Scientist: The surface this binder covers runs from a helix, across a loop, to neighboring strands of a Peptidase A2 domain-containing protein from Desulfobacterales. The minibinder has 94 residues.

The target sequence is: MRYNLPFIKIKVGYRNLSIDIPNILLDTGSATTILNADILYSIGVKPEANDTTAQIVGIGGEESVYHKIIDFIQIENKLLYDFKIDVGILDYGFEIDGILGMDFLLEANAIIDLKKKVILF

The starting binder is: SRKNLTKEELAEDDKIARAKAKAIKAYMKKLGVKLDKEDQDEIIDFVAEYREERGTEKELLALFRMFIINSFRANGAKLTKAILDKIVEMFTSN

Here is the predicted structure of the unmutated complex.
């Protein structure tokens, strides 16, 4: 059950690896896109000494995240390259693999059709 | 900081960073976290950057903490506050 919330599947690429990530919550209330650190670890995304960090406000309060520029992020036919994401441990009490935020939606020129339950680019 | 160091001082600083990384790796391995070569090199980079900043860079410490947490979780190993504090002490000590 998705609690009548918009969940989507994305693909993320980093260096020579990519992974499909289900259960991404579309969230116009989030300024940034936030992806699960455990999932991204599997394609080699890890904190590095030259990375930057931030505090974000999530469902469970403030959380520490680090920033990473991934090679691409893809939803259906829409691809954005060299996209900056927040990476953190997500513990929301139900299965969410990440949050697609306004940073992606604006850069992708997204249109959200709530009647048809689709996202258009 | 490092730009005013002699060749001998730079070589000694590098030895210290590598020795710290080796000690941290050994402690983590004892707790079930096996780091590969890339992870080992990253710890060396963390220590070297921390020493260049004279050990006051809060952002670098936050990154190091997240690196350790991420490594324990990826290995399915238990991380307690006491263990994390010990590793951070090894990282920040002179």

How do they meet?

Colleague: Binder helix 2 lies along the target loop around K46 to A49, while helix 3 reaches from the target's strand residue T53 to its helical residues D38 and Y41. All structures and binding outcomes here are computational estimates, with no measurement behind them. Each step is compared with the parent sequence, meaning the best design so far.

Scientist: What does the binder mutation A62T do in helix 3?

Colleague: It gives a predicted gain. Alanine has no stable contact, whereas threonine rests against target T53, so the extra bulk may fill a gap. An unfavorable pairing of binder E38 with target E48 also disappears. T62 joins the parent sequence.

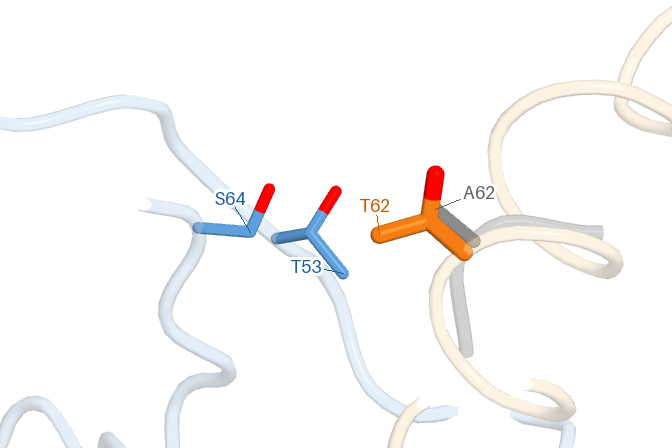
A62T is shown near target T53 and S64, with the old side chain gray, the new one orange and target residues blue. Here and below, any dashes link polar atoms that lie close in one sampled model; the text counts only contacts that most of the models share.

Scientist: And L63Y, next door?

Colleague: That brings a large predicted loss. Leucine nestles against target D51, T53 and Y66, but with tyrosine the binder cannot be placed reliably. The space is probably too tight for the ring. Leucine stays.

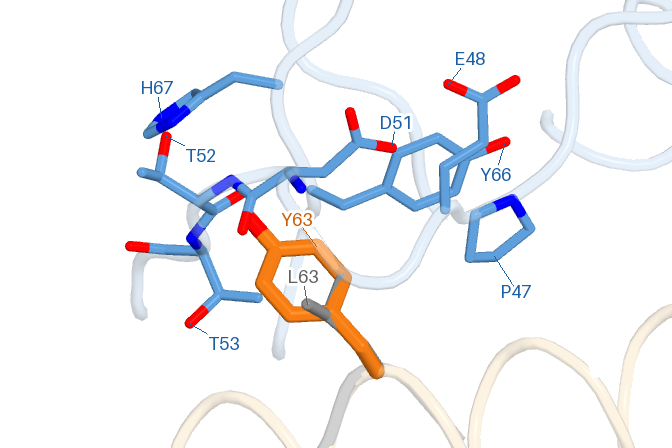
L63Y is overlaid on the earlier design's pose, near target D51, T53 and Y66.

Scientist: How about L60Y, a turn earlier?

Colleague: The result is a predicted loss, so L60 stays. Leucine sits against target A49, which tyrosine only grazes, although binder L63 now reaches it. The rigid ring seems less able to follow the loop's shape.

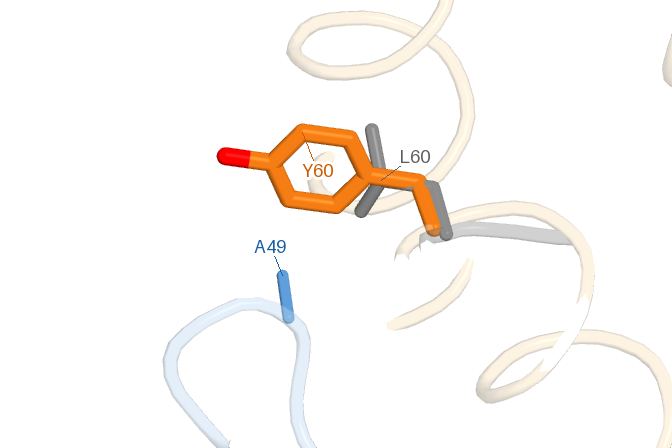
L60Y appears beside target A49.

Scientist: What happens with E59Q in the same helix?

Colleague: Predicted binding is essentially unchanged. Both side chains lie against target T52 and T53 and hydrogen-bond to the T53 backbone. Glutamine lacks a further bond to T53, and binder R73 leaves target I89. The charge itself looks dispensable, but the parent sequence keeps E59.

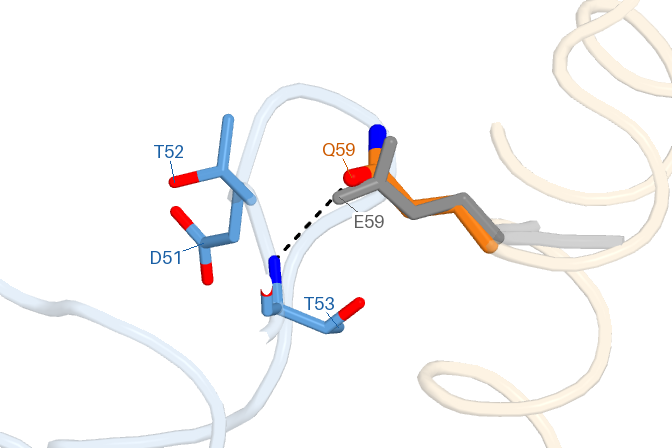
E59Q is drawn with target D51, T52 and T53.

Scientist: In helix 2, what does E42I do?

Colleague: It yields a predicted gain and is carried forward. Glutamate hydrogen-bonds to the backbone of target A49 but presses its negative charge against target E48. Isoleucine lies against K46 and E48, whose carbon stems can accommodate a nonpolar neighbor. Relief of repulsion may outweigh the missing bond and other costs: binder T62 and I69 lose contact with target T53 and I89, respectively, and binder E38 again approaches E48.

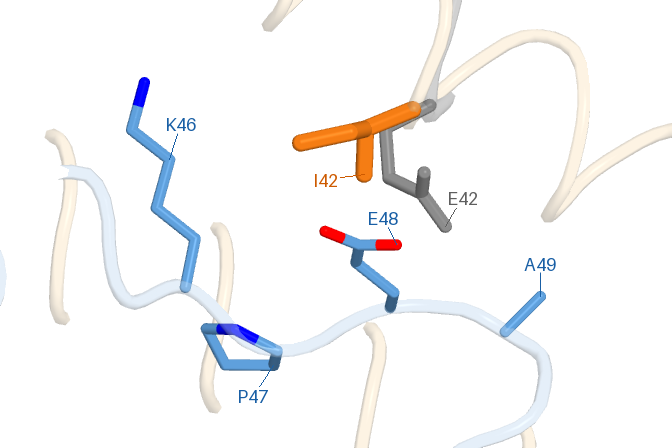
E42I faces target K46, P47, E48 and A49.

Scientist: What if L63N and R73N come together in helix 3?

Colleague: The predicted loss is large, and neither is kept. Binder N63 trades leucine's packing for a hydrogen bond to the target D51 backbone. N73 hydrogen-bonds to target D38 but gives up the salt bridge and the I89 contact. Binder E59 also loosens from target T52 and T53. Either mutation could be responsible.

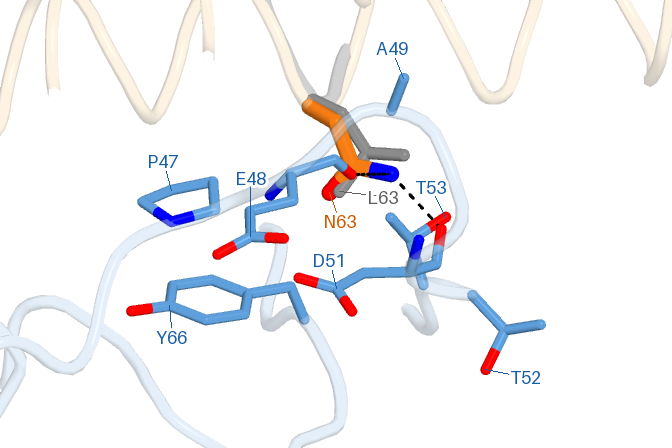
L63N is shown among target residues including D51, T53 and Y66.

Scientist: And N75R, farther along that helix?

Colleague: It makes no appreciable predicted difference. Asparagine has no lasting contact, while arginine hydrogen-bonds to target Y41, and binder E38 pairs with target K46. Such polar contacts may only repay the cost of displacing water. N75 remains.

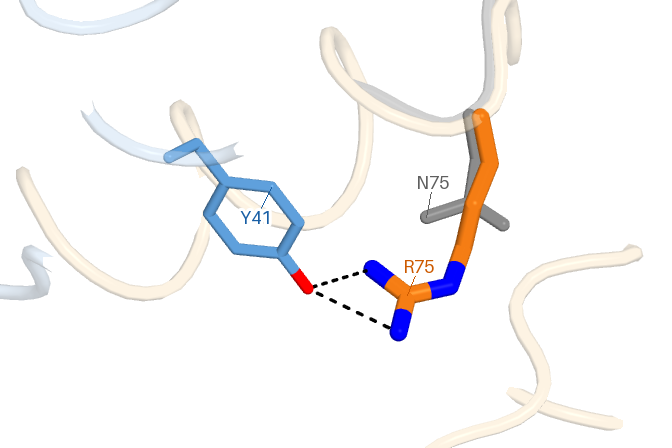
N75R appears next to target Y41.

Scientist: How does D39N fare in helix 2?

Colleague: The prediction stays level, and D39 is retained. Its salt bridge to target K46 gives way to hydrogen bonds with Y41 and K46. Binder I42 slips off that lysine, but binder E38 forms a salt bridge with it, perhaps compensating.

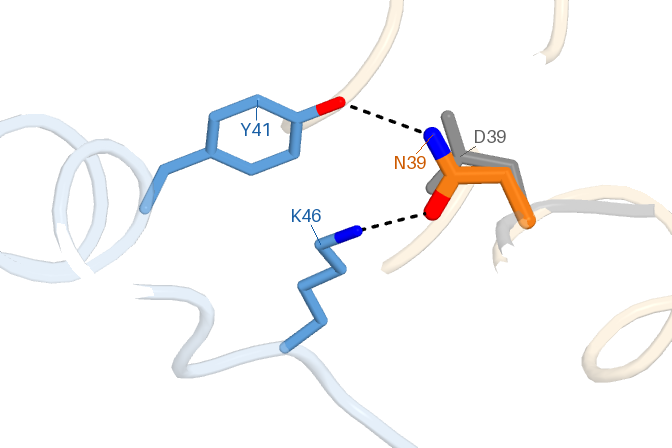
D39N is drawn with target Y41 and K46.

Scientist: What about its neighbor, E38I?

Colleague: This step is neutral in the prediction. Binder E38 is attracted to target R15 and close to the like charge of E48, whereas isoleucine engages neither. Removing a benefit and a penalty together plausibly cancels out. E38 stays.

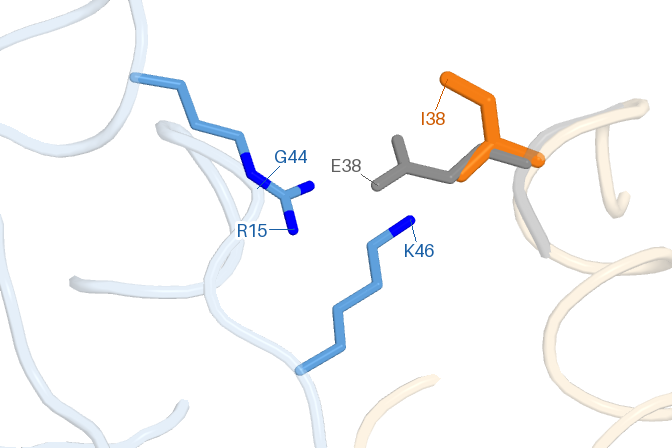
E38I is shown near target R15, G44 and K46.

Scientist: What comes of E59H with R73F?

Colleague: A predicted loss, so both are set aside. Histidine only brushes target D51 and T53, without glutamate's hydrogen bonds. Phenylalanine touches target D38 but cannot form a salt bridge, and misses I89. Polar contacts vanish at both sites, so their effects cannot be separated.

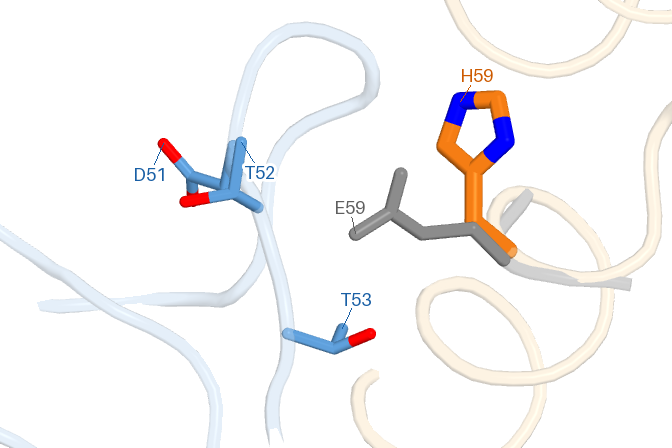
E59H appears beside target D51, T52 and T53.

Scientist: And F46V in helix 2, combined with E59D?

Colleague: That pair produces a predicted loss. Binder F46 spans target P47, E48 and A49, while valine reaches only A49. Aspartate scarcely meets target T53, where glutamate makes hydrogen bonds. Both side chains are shorter, and new packing by binder T62 and L63 apparently fails to compensate. The parent sequence stands.

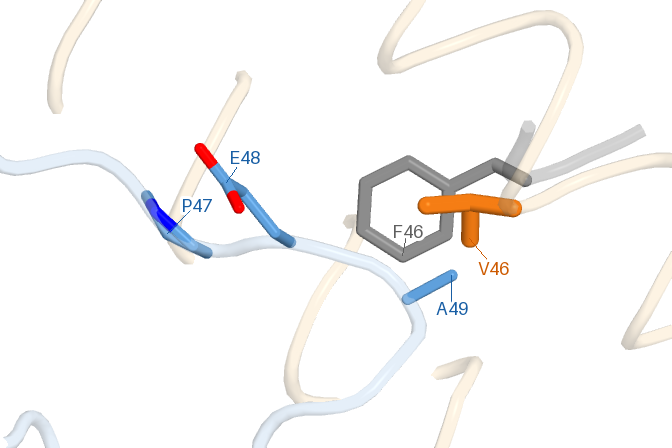
F46V is shown against target P47, E48 and A49.

Scientist: What does E59D do alone?

Colleague: Predicted binding holds about steady. Aspartate keeps a hydrogen bond to target T53, though the backbone bond and the packing go. This suggests that the previous loss comes from F46V, or from shortening both residues at once. E59 remains.

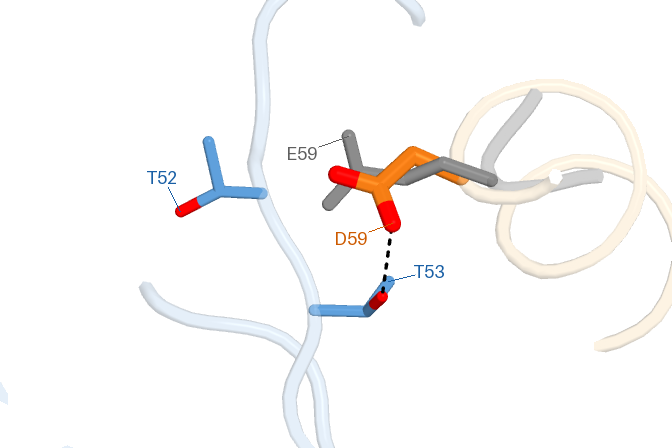
E59D is drawn with target T52 and T53.

Scientist: How does A74Q in helix 3 compare?

Colleague: It roughly ties with the parent sequence in the prediction and is not adopted. Glutamine preserves alanine's contact with target Y41 and adds a hydrogen bond to the D38 backbone. Immobilizing a flexible side chain may offset that bond.

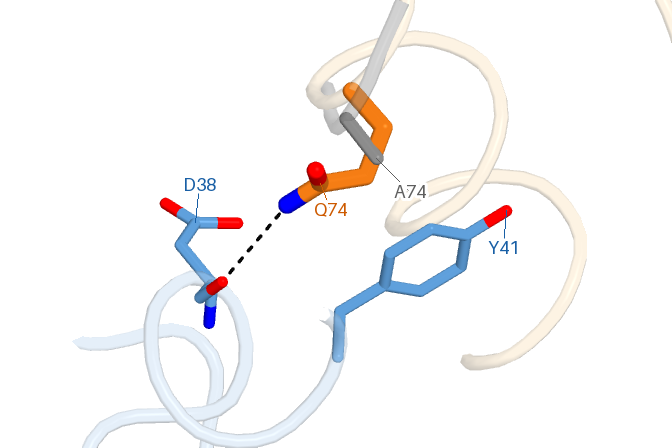
A74Q appears with target D38 and Y41.

Scientist: And R73V beside it?

Colleague: Here there is a predicted loss. Valine still touches target D38, but the salt bridge and the I89 contact disappear, as does a hydrogen bond from binder E59 to target T53. Arginine's reach and positive charge seem to suit this acidic spot, and it stays.

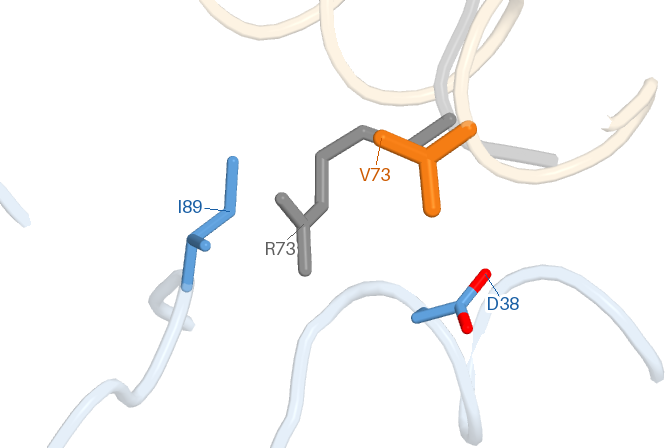
R73V is shown near target D38 and I89.

Scientist: What does F67Y do, midway along helix 3?

Colleague: It leaves predicted binding much the same. Either ring lies against target K46 and P47, and the hydroxyl gains no partner, so the ring probably does the work. F67 is retained.

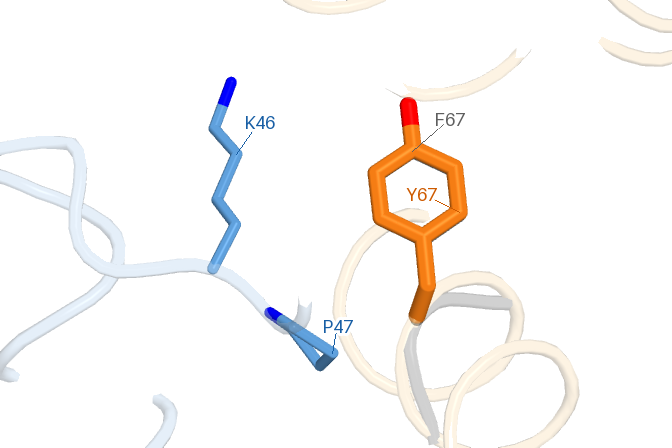
F67Y faces target K46 and P47.

Scientist: How about F46H?

Colleague: Neither a gain nor a loss is predicted. Histidine still covers target E48 and A49, and replaces packing against P47 with a hydrogen bond to its backbone. Nearby, binder T62 gains a contact while L60 and L63 lose some. A flat ring may be enough here, even a polar one. F46 stays.

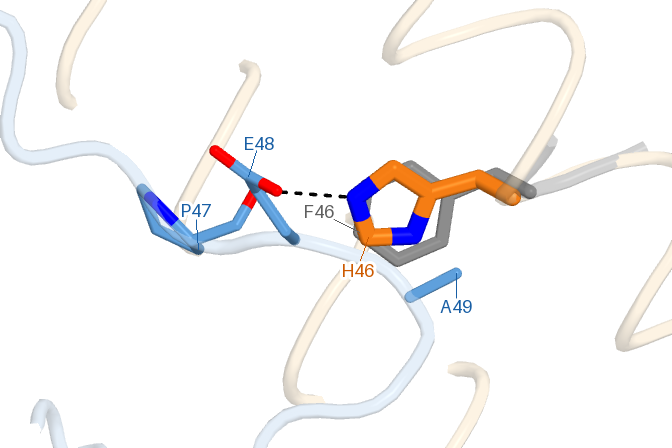
F46H is drawn with target P47, E48 and A49.

Scientist: What happens with F46R and L63R together?

Colleague: They cause a large predicted loss and are dropped. No reliable arrangement emerges to replace phenylalanine's contacts with the target loop or leucine's with target D51, T53 and Y66. Nearby acidic residues apparently cannot make up for putting long, charged side chains into packing sites, though neither mutation is isolated.

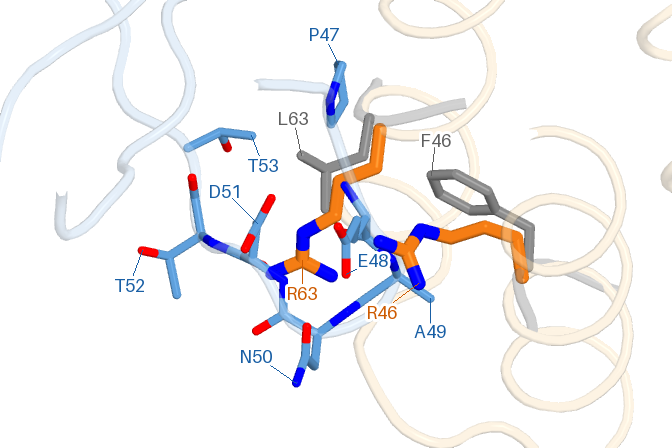
L63R and F46R are overlaid on the earlier design's pose, along target P47 through T53.

Scientist: And D13I in helix 1 with N70L in helix 3?

Colleague: Together they bring a predicted gain, and both enter the parent sequence. Binder N70 touches only target Y41, whereas leucine fits among A37, D38, Y41, P47 and I89. Binder L63, I69 and S71 also gain contacts, while R73 leaves I89. Position 13 has no persistent target contact with either residue. Filling a largely nonpolar hollow is a plausible explanation, but the gain belongs to the pair.

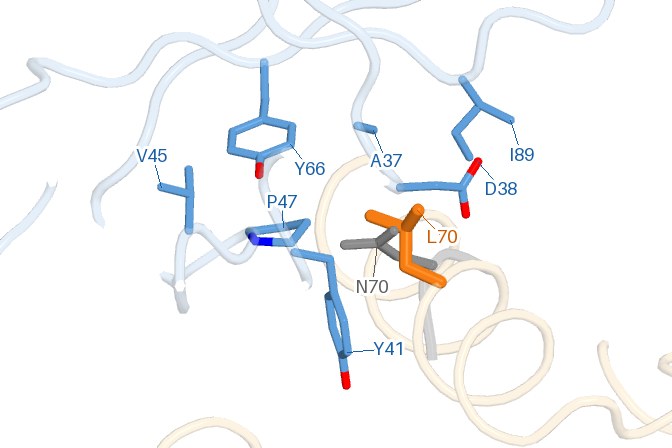
N70L is shown among target residues including A37, D38, Y41, P47 and I89.

Scientist: What does S71A do in helix 3?

Colleague: The prediction hardly moves. Serine hydrogen-bonds to target Y41 and alanine only skims it, so that bond seems to contribute little. S71 stays.

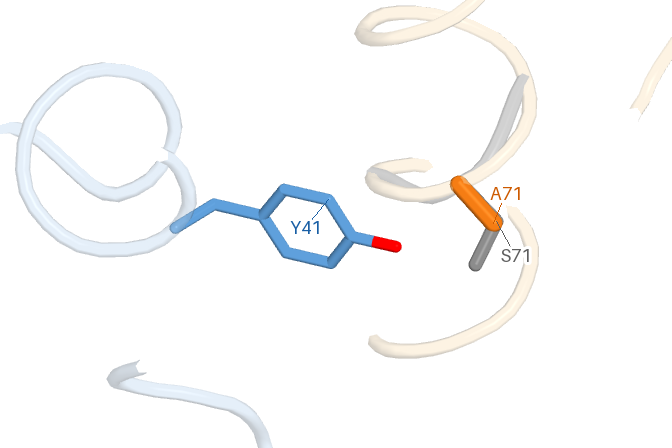
S71A appears beside target Y41.

Scientist: Which design comes out best overall?

Colleague: The one carrying D13I, E42I, A62T and N70L, with a large predicted gain over the start and a confidently modelled interface.

Its sequence is: SRKNLTKEELAEIDKIARAKAKAIKAYMKKLGVKLDKEDQDIIIDFVAEYREERGTEKELLTLFRMFIILSFRANGAKLTKAILDKIVEMFTSN

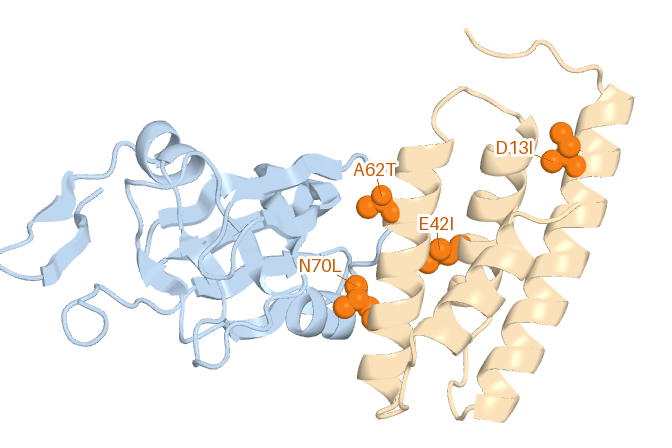
The whole final complex shows the target in pale blue and the binder in pale orange, with side chains that differ from the start as orange spheres.

Scientist: So what does this target want from a binder?

Colleague: The predictions favor a closely fitted nonpolar face on helix 3. Binder L63 sits between the target's loop and strands, L60 covers target A49, and M66 meets target V65 and Y66. L70 occupies the hollow beside target Y41, although its support comes from a paired mutation. Threonine is favored over alanine at binder position 62, but its contact comes and goes, leaving the reason uncertain.

Along the target's K46 to A49 loop, they favor isoleucine over glutamate at binder position 42, and rings at binder positions 46 and 67. Polar residues flank this packing. Binder R73 forms salt bridges with target D38 and D91 in the best design, and position 59 accepts glutamate, glutamine or aspartate, each able to hydrogen-bond to target T53.

They argue against tyrosine at binder position 60 or 63 and against giving up R73. Polar or charged replacements for L63 also look risky, though these appear only in pairs. Extra hydrogen bonds around target Y41 bring no clear predicted benefit, so fit and charge placement deserve attention first.